The target is a bacterial winged helix-turn-helix transcriptional regulator.

Target sequence: MLDDDPVFKALADPVRRLLLDLLFAQDGRSLGELDAAVNEHTEMTRFGVSKHLRQLENAGLVLTRKRGRTKHHYLNPVPIQQIHQRWIGKYTERAGIASVLLGMKEHLEQSPDEPKRPGHEPKDES

Starting antibody Fv, numbered sequentially along each chain: VH: EVQLVQSGAEVKKPGESLKISCKGSGYNFNIAIIGWVRQMPGKGLEWMGLIDLYLNEIEYSPSFQGQVTISADKSITTAYLQWSSLKASDTAMYYCARIQFTLTEESISWGQGTLVTVSS VL: DIVMTQTPLSSPVTLGQPASISCRSSQSLLVDEGVNELSWLQQRPGQPPRLLIYEASNRASGVPDRFSGSGAGTDFTLKISRVEAEDVGVYYCMQTFEYPYTFGGGTKVEIK

Co-folded model of the target and the binder:
């Protein structure tokens, strides 16, 4: 039995999911580029970004290559694809029809712009 | 455990072709970097080239460009080094190596070597 | 290509005594993250190479602590604090700063 627990643990953090999305949008970024991109969305030190990136590498979701004098990082989607094929896929297939029907319902009811929800983000409480 | 198992020793004549293999196990071959290293008798080590199986890129050291072909077959987790026309100067030990980079670390695992002897 | 120069060519050492091997690169191996992309390999007689040290000073898994690496930029040193019989072989530095990777010429360590 394959152990997918490291992948699930790696995905259980919003910064790590953001890092994967950034690499999905533009693969092969340096640590500096990823640091800059993360900080457009949330405040984090370069050390913090590096720590998250290492956790993704340890789970097999990120690959590192050398390109000249800098390291570049790439999305490896294979562990996610395998979890989908082995387990998650059955749930998303059943829910897929429900999602289409919900989208059609919303379209037919013609909801106007949904207001932005400025207070829904978690706040730092120190 | 990472293992690289190379094909057996070869005795060839000048002008003959040759393809030697390096079969990997214990790691994800489809995203690996596999390099080839030559060691002529009594001499040091020389990088010949690398194949990046994720990026699908091959990079040859300048002195080996056009002299050999590096390739791989992902379906059997095997990398290859190939000559179209051997020369006596190709007599050497040939090693494959799997190179891994992470954010903070580097590791290299080596095959056992393939001795190629080219003589008339 | 980055040229790697090793000294000495040969290092005969009395069993139990230290050995020191020097490696110099034609350009700095320091990358932006403050890491030096310099490795040390050991090749025992009749065997494939074995990684000893990566990033100038980090011991690879299973490497005894009598091996240590130091240096930065263009100048690097491998030390064996107490040479044992199993340490006989040829030692190579190798840069992984850029393709193509390049090796030093090798240093033969032998028991005298």
């Amino acid at each position: 039995m394959l152990d997918d627990d490291p992948v699930f643990k790696a995905l259980a953090d919003p910064v790590r999911r953001l890092l994967l999305d950034l690499l999905f949008a533009q693969d092969g970024r340096s640590l500096g580029e990823l640091d800059a991109a993360v900080n457009e969305h949330t405040e984090m030190t370069r050390f913090g970004v590096s720590k998250h990136l290492r956790q993704l590498e340890n789970a097999g979701l990120v690959l590192t290559r050398k390109r000249g004098r800098t390291k570049h990082h790439y999305l490896n989607p294979v562990p996610i694809q395998q979890i989908h094929q082995r387990w998650i896929g059955k749930y998303t297939e059943r829910a897929g029809i429900a999602s289409v029907l919900l989208g059609m319902k919303e379209h037919l009811e013609q909801s106007p712009d949904e207001p932005k929800r400025p207070g829904h983000e978690p706040k730092d409480e120190s | 455990e990472v293992q690289l198992v190379q094909s057996g020793a070869e005795v060839k004549k000048p002008g003959e072709s040759l393809k030697i293999s390096c079969k990997g196990s214990g790691y994800n071959f489809n995203i690996a970097i596999i390099g080839w290293v030559r060691q002529m008798p009594g001499k040091g080590l020389e990088w010949m080239g690398l194949i990046d199986l994720y990026l699908n890129e091959i990079e040859y050291s300048p002195s080996f460009q056009g002299q050999v072909t590096i390739s791989a077959d992902k379906s059997i987790t095997t990398a290859y080094l190939q000559w179209s026309s051997l020369k006596a100067s190709d007599t050497a030990m040939y090693y494959c190596a799997r190179i891994q980079f992470t954010l903070t670390e580097e590791s290299i695992s080596w095959g056992q070597g393939t001795l190629v002897t080219v003589s008339s | 290509d980055i040229v790697m120069t090793q000294t000495p060519l040969s290092s005969p050492v009395t069993l139990g005594q230290p050995a020191s091997i020097s490696c110099r690169s034609s350009q700095s191996l320091l990358v932006d993250e403050g890491v030096n992309e310099l490795s040390w390999l050991q090749q025992r007689p009749g065997q494939p190479p074995r990684l000893l040290i990566y990033e100038a000073s980090n011991r690879a898994s299973g490497v005894p602590d009598r091996f240590s690496g130091s240096g930065a930029g263009t100048d690097f040193t491998l030390k064996i604090s107490r040479v044992e019989a199993e340490d006989v072989g040829v030692y190579y530095c190798m840069q992984t700063f850029e393709y193509p990777y390049t090796f030093g010429g090798g240093t033969k360590v032998e028991i005298k």

Every structure and binding outcome described here is a computational prediction, not a measurement.

## VL Glu37Asp

Q: What happens when VL Glu37Asp shortens an acidic side chain in CDR-L1?

A: The change is predicted to be neutral, so the starting design remains the parent. Both acids lie against target Lys66 and form a salt bridge with it, suggesting that either length can reach.

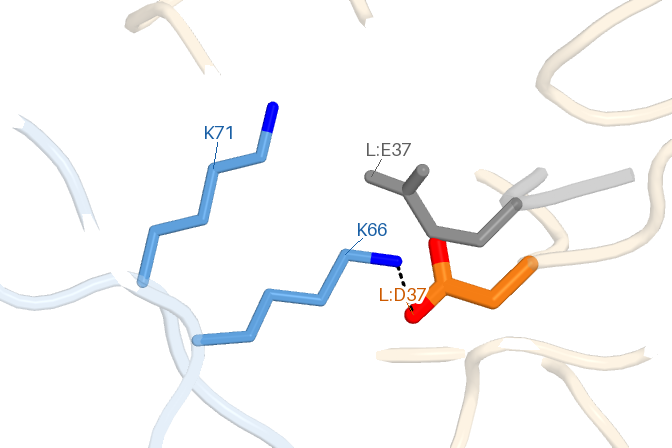
VL Glu37Asp, with the old side chain in gray, the new one in orange, and target Lys66 and Lys71 in blue. Only one of the repeated predictions is pictured each time, with dashes for its possible hydrogen bonds; the description keeps to bonds found in a majority of the models.

## VL Phe97Ala

Q: VL Phe97Ala removes an aromatic ring from CDR-L3. How does the variant fare?

A: It is predicted to bind better and becomes the parent. Phenylalanine rests against target Arg69, whereas alanine only grazes target Lys66, Gly68 and Arg69. Meanwhile VL Ser28, Leu30 and Asp32 gain backbone hydrogen bonds with that arginine, although VH Glu106 loses its salt bridge to target Lys66. Removing the ring may let CDR-L1 settle against the target loop.

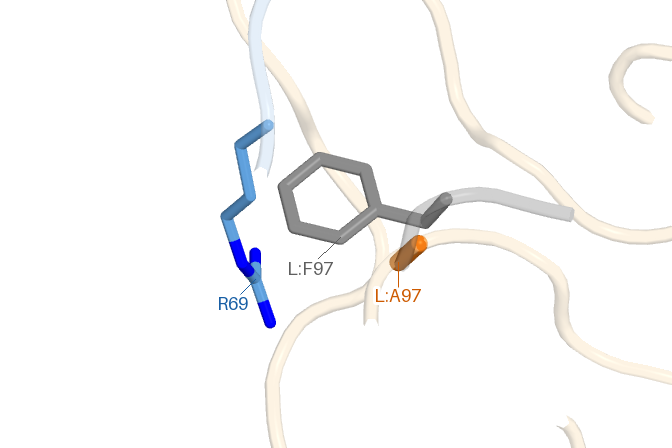
VL Phe97Ala beside target Arg69.

## VH Asp52Glu

Q: What does lengthening an acid in CDR-H2, with VH Asp52Glu, do?

A: Predicted affinity is lower, and the parent is kept. Either residue packs against target Arg65 and pairs with its charge, so the contacts do not explain the loss. The extra methylene may simply fit less comfortably.

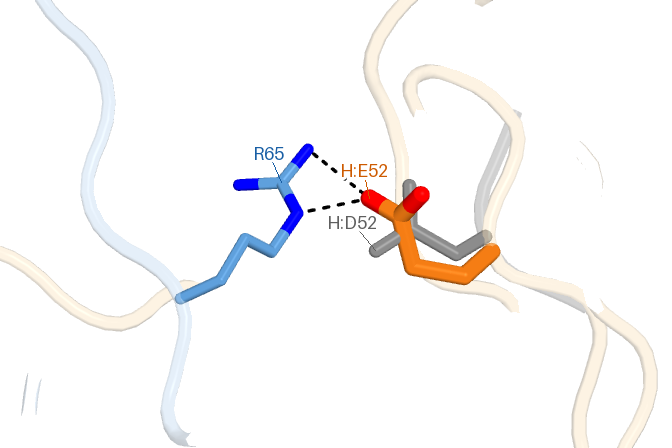
VH Asp52Glu beside target Arg65.

## VH Leu55Val

Q: VH Leu55Val trades one hydrophobic residue for another in CDR-H2. What follows?

A: The change is expected to hurt, so leucine stays. It leans on target Tyr74, while valine makes no lasting contact with the target. Being shorter, valine probably cannot reach the ring.

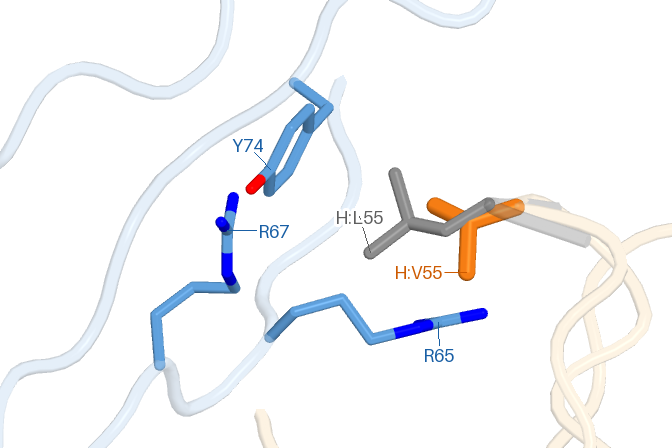
VH Leu55Val with target Arg65, Arg67 and Tyr74.

## VL Leu30Ile

Q: How does CDR-L1 respond when VL Leu30Ile moves a side-chain branch?

A: Predicted affinity is about the same, and the parent stands. The hydrogen bond to target Arg69 persists, plausibly because it uses the backbone. Nearby, VL Glu33 gains a salt bridge to target Arg46, while VL Asp32 stops packing against target Arg69.

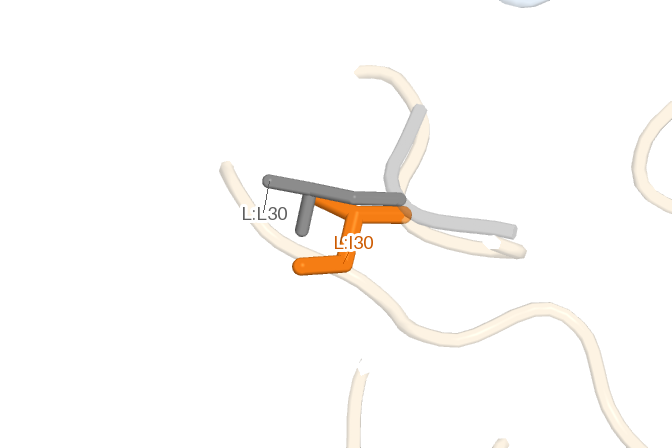
VL Leu30Ile, with no target residue near enough to be drawn.

## VL Ala97Leu

Q: What if VL Ala97Leu puts a larger aliphatic side chain into CDR-L3?

A: This is expected to reduce affinity, and alanine is retained. Leucine presses on target Arg69, and VL Asp32 loses its packing and backbone hydrogen bond there, along with its hydrogen bond to target Thr70. New contacts from VH Phe101 to target Thr64 and VH Glu106 to target Lys66 apparently do not compensate. As with phenylalanine, bulk here seems to compete with CDR-L1.

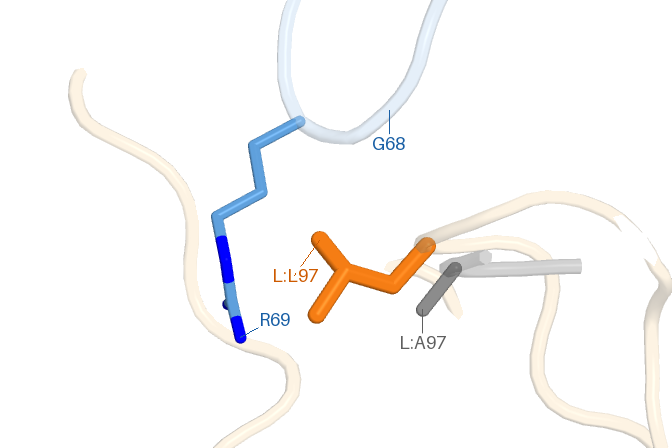
VL Ala97Leu with target Gly68 and Arg69.

## VH Thr102Gln

Q: VH Thr102Gln lengthens a polar residue in CDR-H3. What is the effect?

A: The variant is predicted to bind about as well as the parent and is not carried forward. Both residues sit against target Glu57. A backbone hydrogen bond to target Lys71 disappears, but VH Glu106 gains a salt bridge to that lysine, perhaps an even trade.

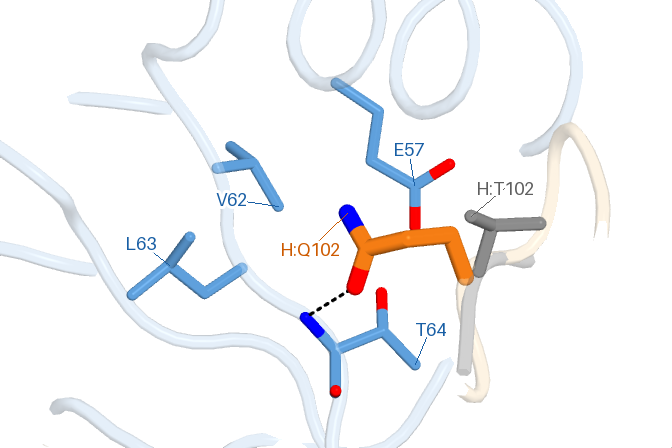
VH Thr102Gln with target Glu57, Val62, Leu63 and Thr64.

## VH Asp52Gly

Q: What comes of VH Asp52Gly, which removes a CDR-H2 side chain?

A: Predicted affinity is far lower, so aspartate stays. In the parent it packs against target Arg65 and forms a salt bridge. The variant cannot be placed reliably on the target, so its contacts are unknown. Together with the glutamate result, this suggests that both charge and length matter here.

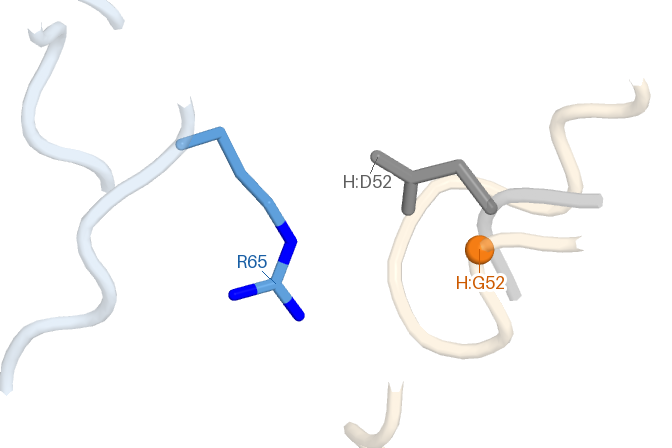
VH Asp52Gly beside target Arg65.

## VL Glu33Val

Q: VL Glu33Val makes an acidic CDR-L1 position hydrophobic. How does it compare?

A: The change is predicted to be deleterious and is dropped. Glutamate only brushes target Leu31, and valine has no stable contact. Elsewhere, packing is lost between VH Thr102 and target Glu57 and between VL Asp32 and target Arg69, although VH Glu106 regains its salt bridge to target Lys66. The cost may therefore be indirect, arising from how the loops sit.

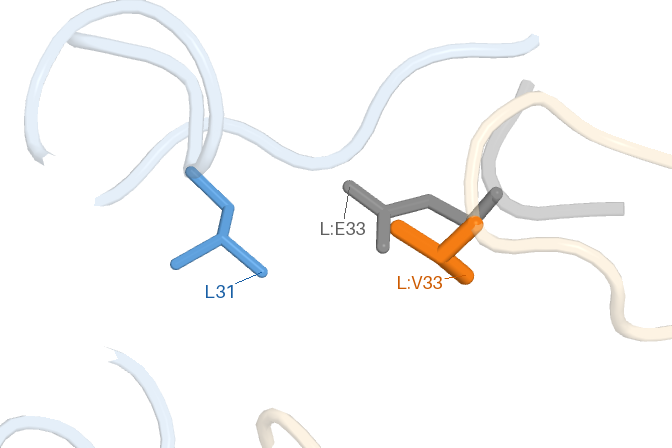
VL Glu33Val near target Leu31.

## VL Glu98Tyr

Q: What happens when VL Glu98Tyr brings an aromatic ring into CDR-L3?

A: The variant is predicted to bind far worse, leaving the parent in place. Tyrosine packs against target Arg69 and hydrogen bonds to it, but glutamate's salt bridge is gone. VL Ser28 also loses its backbone hydrogen bond to that arginine, and VL Asp32 its packing against target Thr70, while VH Glu106 pairs with target Lys66. Neutral contacts appear to be a poor substitute for this charge pair.

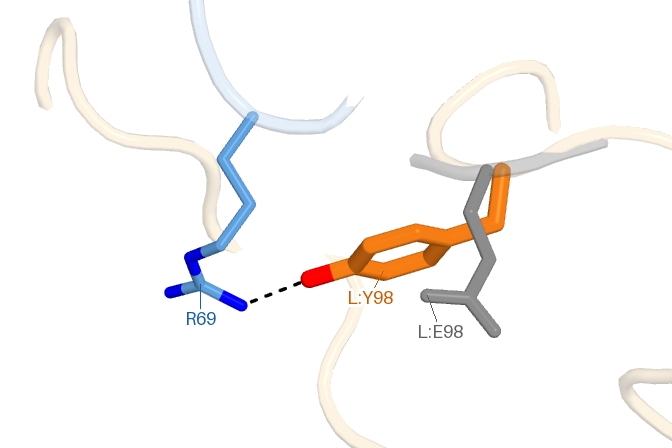
VL Glu98Tyr beside target Arg69.

## VH Ala32Gly

Q: VH Ala32Gly takes a methyl group out of CDR-H1. What results?

A: It is expected neither to help nor to hurt, and alanine is kept. Both residues make only glancing contact with target Arg65, so the methyl probably contributes little.

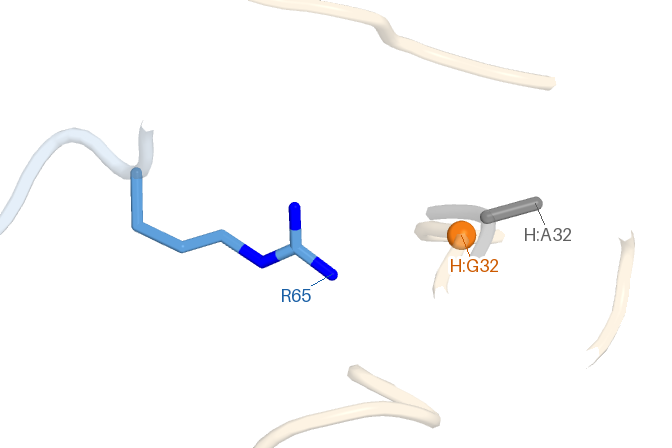
VH Ala32Gly near target Arg65.

## VH Tyr54Arg

Q: How does VH Tyr54Arg, which adds a positive charge to CDR-H2, fare?

A: It is expected to reduce affinity sharply and is set aside. Tyrosine lies against target Leu63 and Tyr74, and hydrogen bonds to target Asp27 and the backbone of target Leu75. With arginine, no dependable binding arrangement emerges. A flexible cation probably suits this hydrophobic patch poorly, especially near target Arg65.

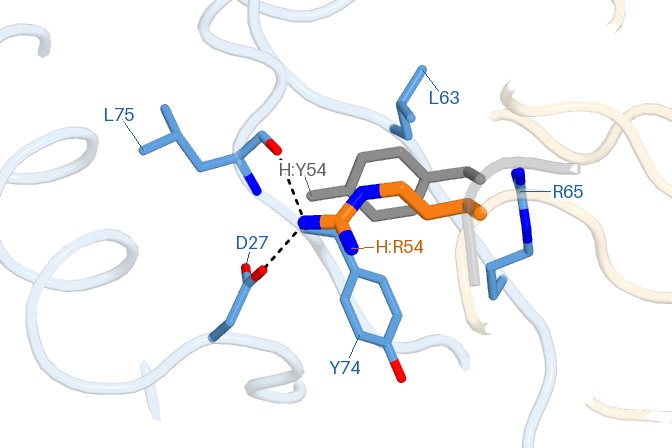
VH Tyr54Arg with target Asp27, Leu63, Arg65, Tyr74 and Leu75.

## VH Tyr54Phe

Q: How does VH Tyr54Phe, which removes the hydroxyl at the same position, fare?

A: Predicted affinity is higher, and this variant becomes the parent. Phenylalanine gives up the hydrogen bonds, keeps the packing against target Leu63 and Tyr74, and adds contact with target Asn76. The ring seems to be what counts, and the hydroxyl's bonds may not repay the cost of taking it out of water.

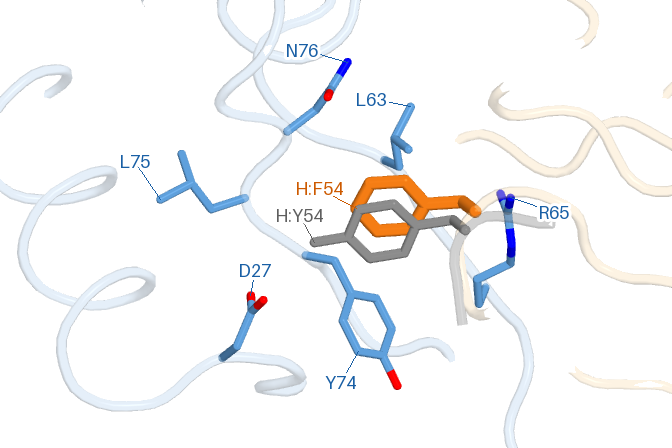
VH Tyr54Phe with target Asp27, Leu63, Arg65, Tyr74, Leu75 and Asn76.

## VL Glu33Asp

Q: What does a shorter acid do in CDR-L1, with VL Glu33Asp?

A: The change is predicted to be neutral and is not adopted. In the current parent, glutamate packs against target Thr70 and Lys71 and hydrogen bonds to the lysine's backbone. Aspartate keeps the lysine packing and forms a salt bridge instead, while VH Leu103 trades packing against target Ser50 for target Glu57. Either acid seems to serve where valine does not.

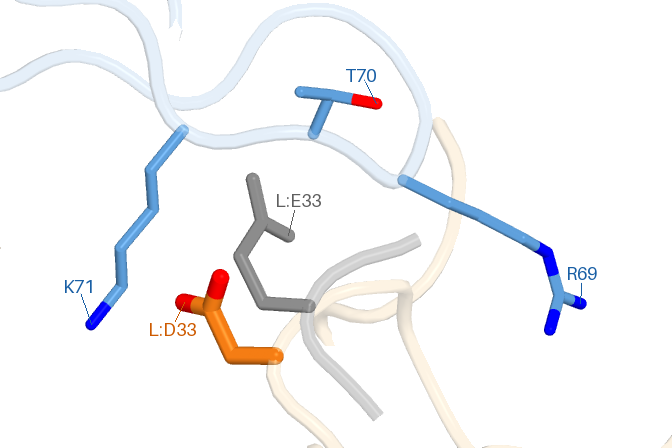
VL Glu33Asp with target Arg69, Thr70 and Lys71.

## VL Glu37Asp in the current parent

Q: What does VL Glu37Asp do in CDR-L1 when the parent carries VL Phe97Ala + VH Tyr54Phe?

A: Here it is expected to enhance affinity, and the variant becomes the parent. Aspartate keeps the salt bridge to target Lys66 but no longer packs against it, and VH Phe101 gains packing against target Thr64. The same change is predicted to be neutral in the starting design, so its value seems to depend on context, perhaps on how CDR-L1 now sits.

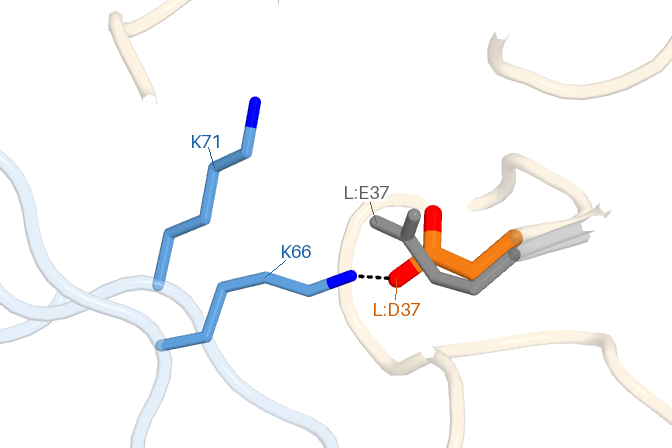
VL Glu37Asp with target Lys66 and Lys71.

## VL Glu98Gly

Q: VL Glu98Gly removes a side chain from CDR-L3. What is the outcome?

A: The variant is predicted to bind worse, so glutamate stays. The salt bridge to target Arg69 is lost, and glycine offers no consistent contact in its place. Like the tyrosine variant, this points to a need for negative charge.

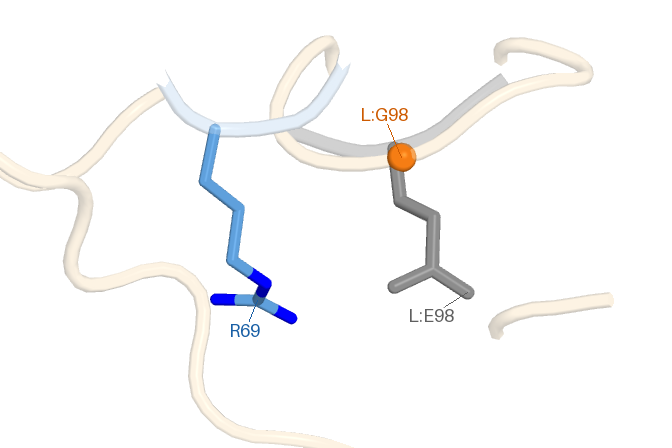
VL Glu98Gly beside target Arg69.

## What the predictions favor

The best design carries VH Tyr54Phe + VL Glu37Asp + VL Phe97Ala. It is predicted to bind far better than the starting design, and its interface is modelled with confidence.

Final sequence: VH: EVQLVQSGAEVKKPGESLKISCKGSGYNFNIAIIGWVRQMPGKGLEWMGLIDLFLNEIEYSPSFQGQVTISADKSITTAYLQWSSLKASDTAMYYCARIQFTLTEESISWGQGTLVTVSS VL: DIVMTQTPLSSPVTLGQPASISCRSSQSLLVDEGVNDLSWLQQRPGQPPRLLIYEASNRASGVPDRFSGSGAGTDFTLKISRVEAEDVGVYYCMQTAEYPYTFGGGTKVEIK

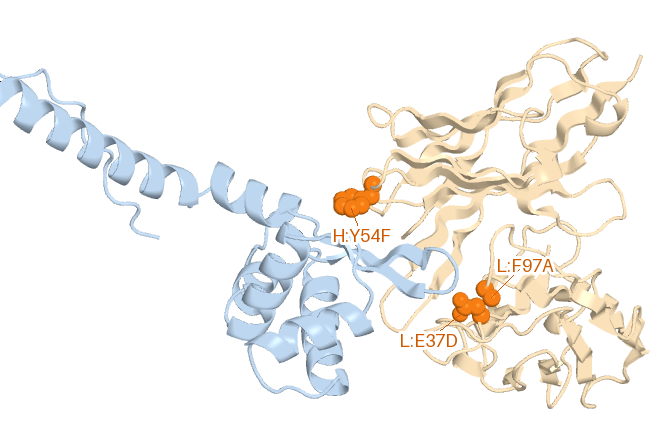
The final complex, with the target in pale blue, the binder in pale orange and the side chains that differ from the start as orange spheres.

The predictions favor acids facing the target's basic residues: VH Asp52 for Arg65, VL Asp37 for Lys66 and VL Glu98 for Arg69. Either acid suits VL position 33, beside target Lys71. For the hydrophobic patch at target Leu63 and Tyr74, they favor phenylalanine at VH 54 and the reach of leucine at VH 55. A small residue is preferred at VL 97, apparently letting CDR-L1 hydrogen bond to target Arg69 and Thr70.

Other modelled contacts go untested. VH Glu57 and VL Glu55 pair with target Arg67 and Lys71, respectively. VH Ile31, Ile33 and Phe101 line the target strand from Leu63 to Lys66, and VH Leu103 meets the target helix at Ser50 and Arg54.

The predictions argue against bulk at VL 97, lengthening or removing the acid at VH 52, arginine at VH 54, a shorter side chain at VH 55, and giving up the negative charge at VL 33 or VL 98.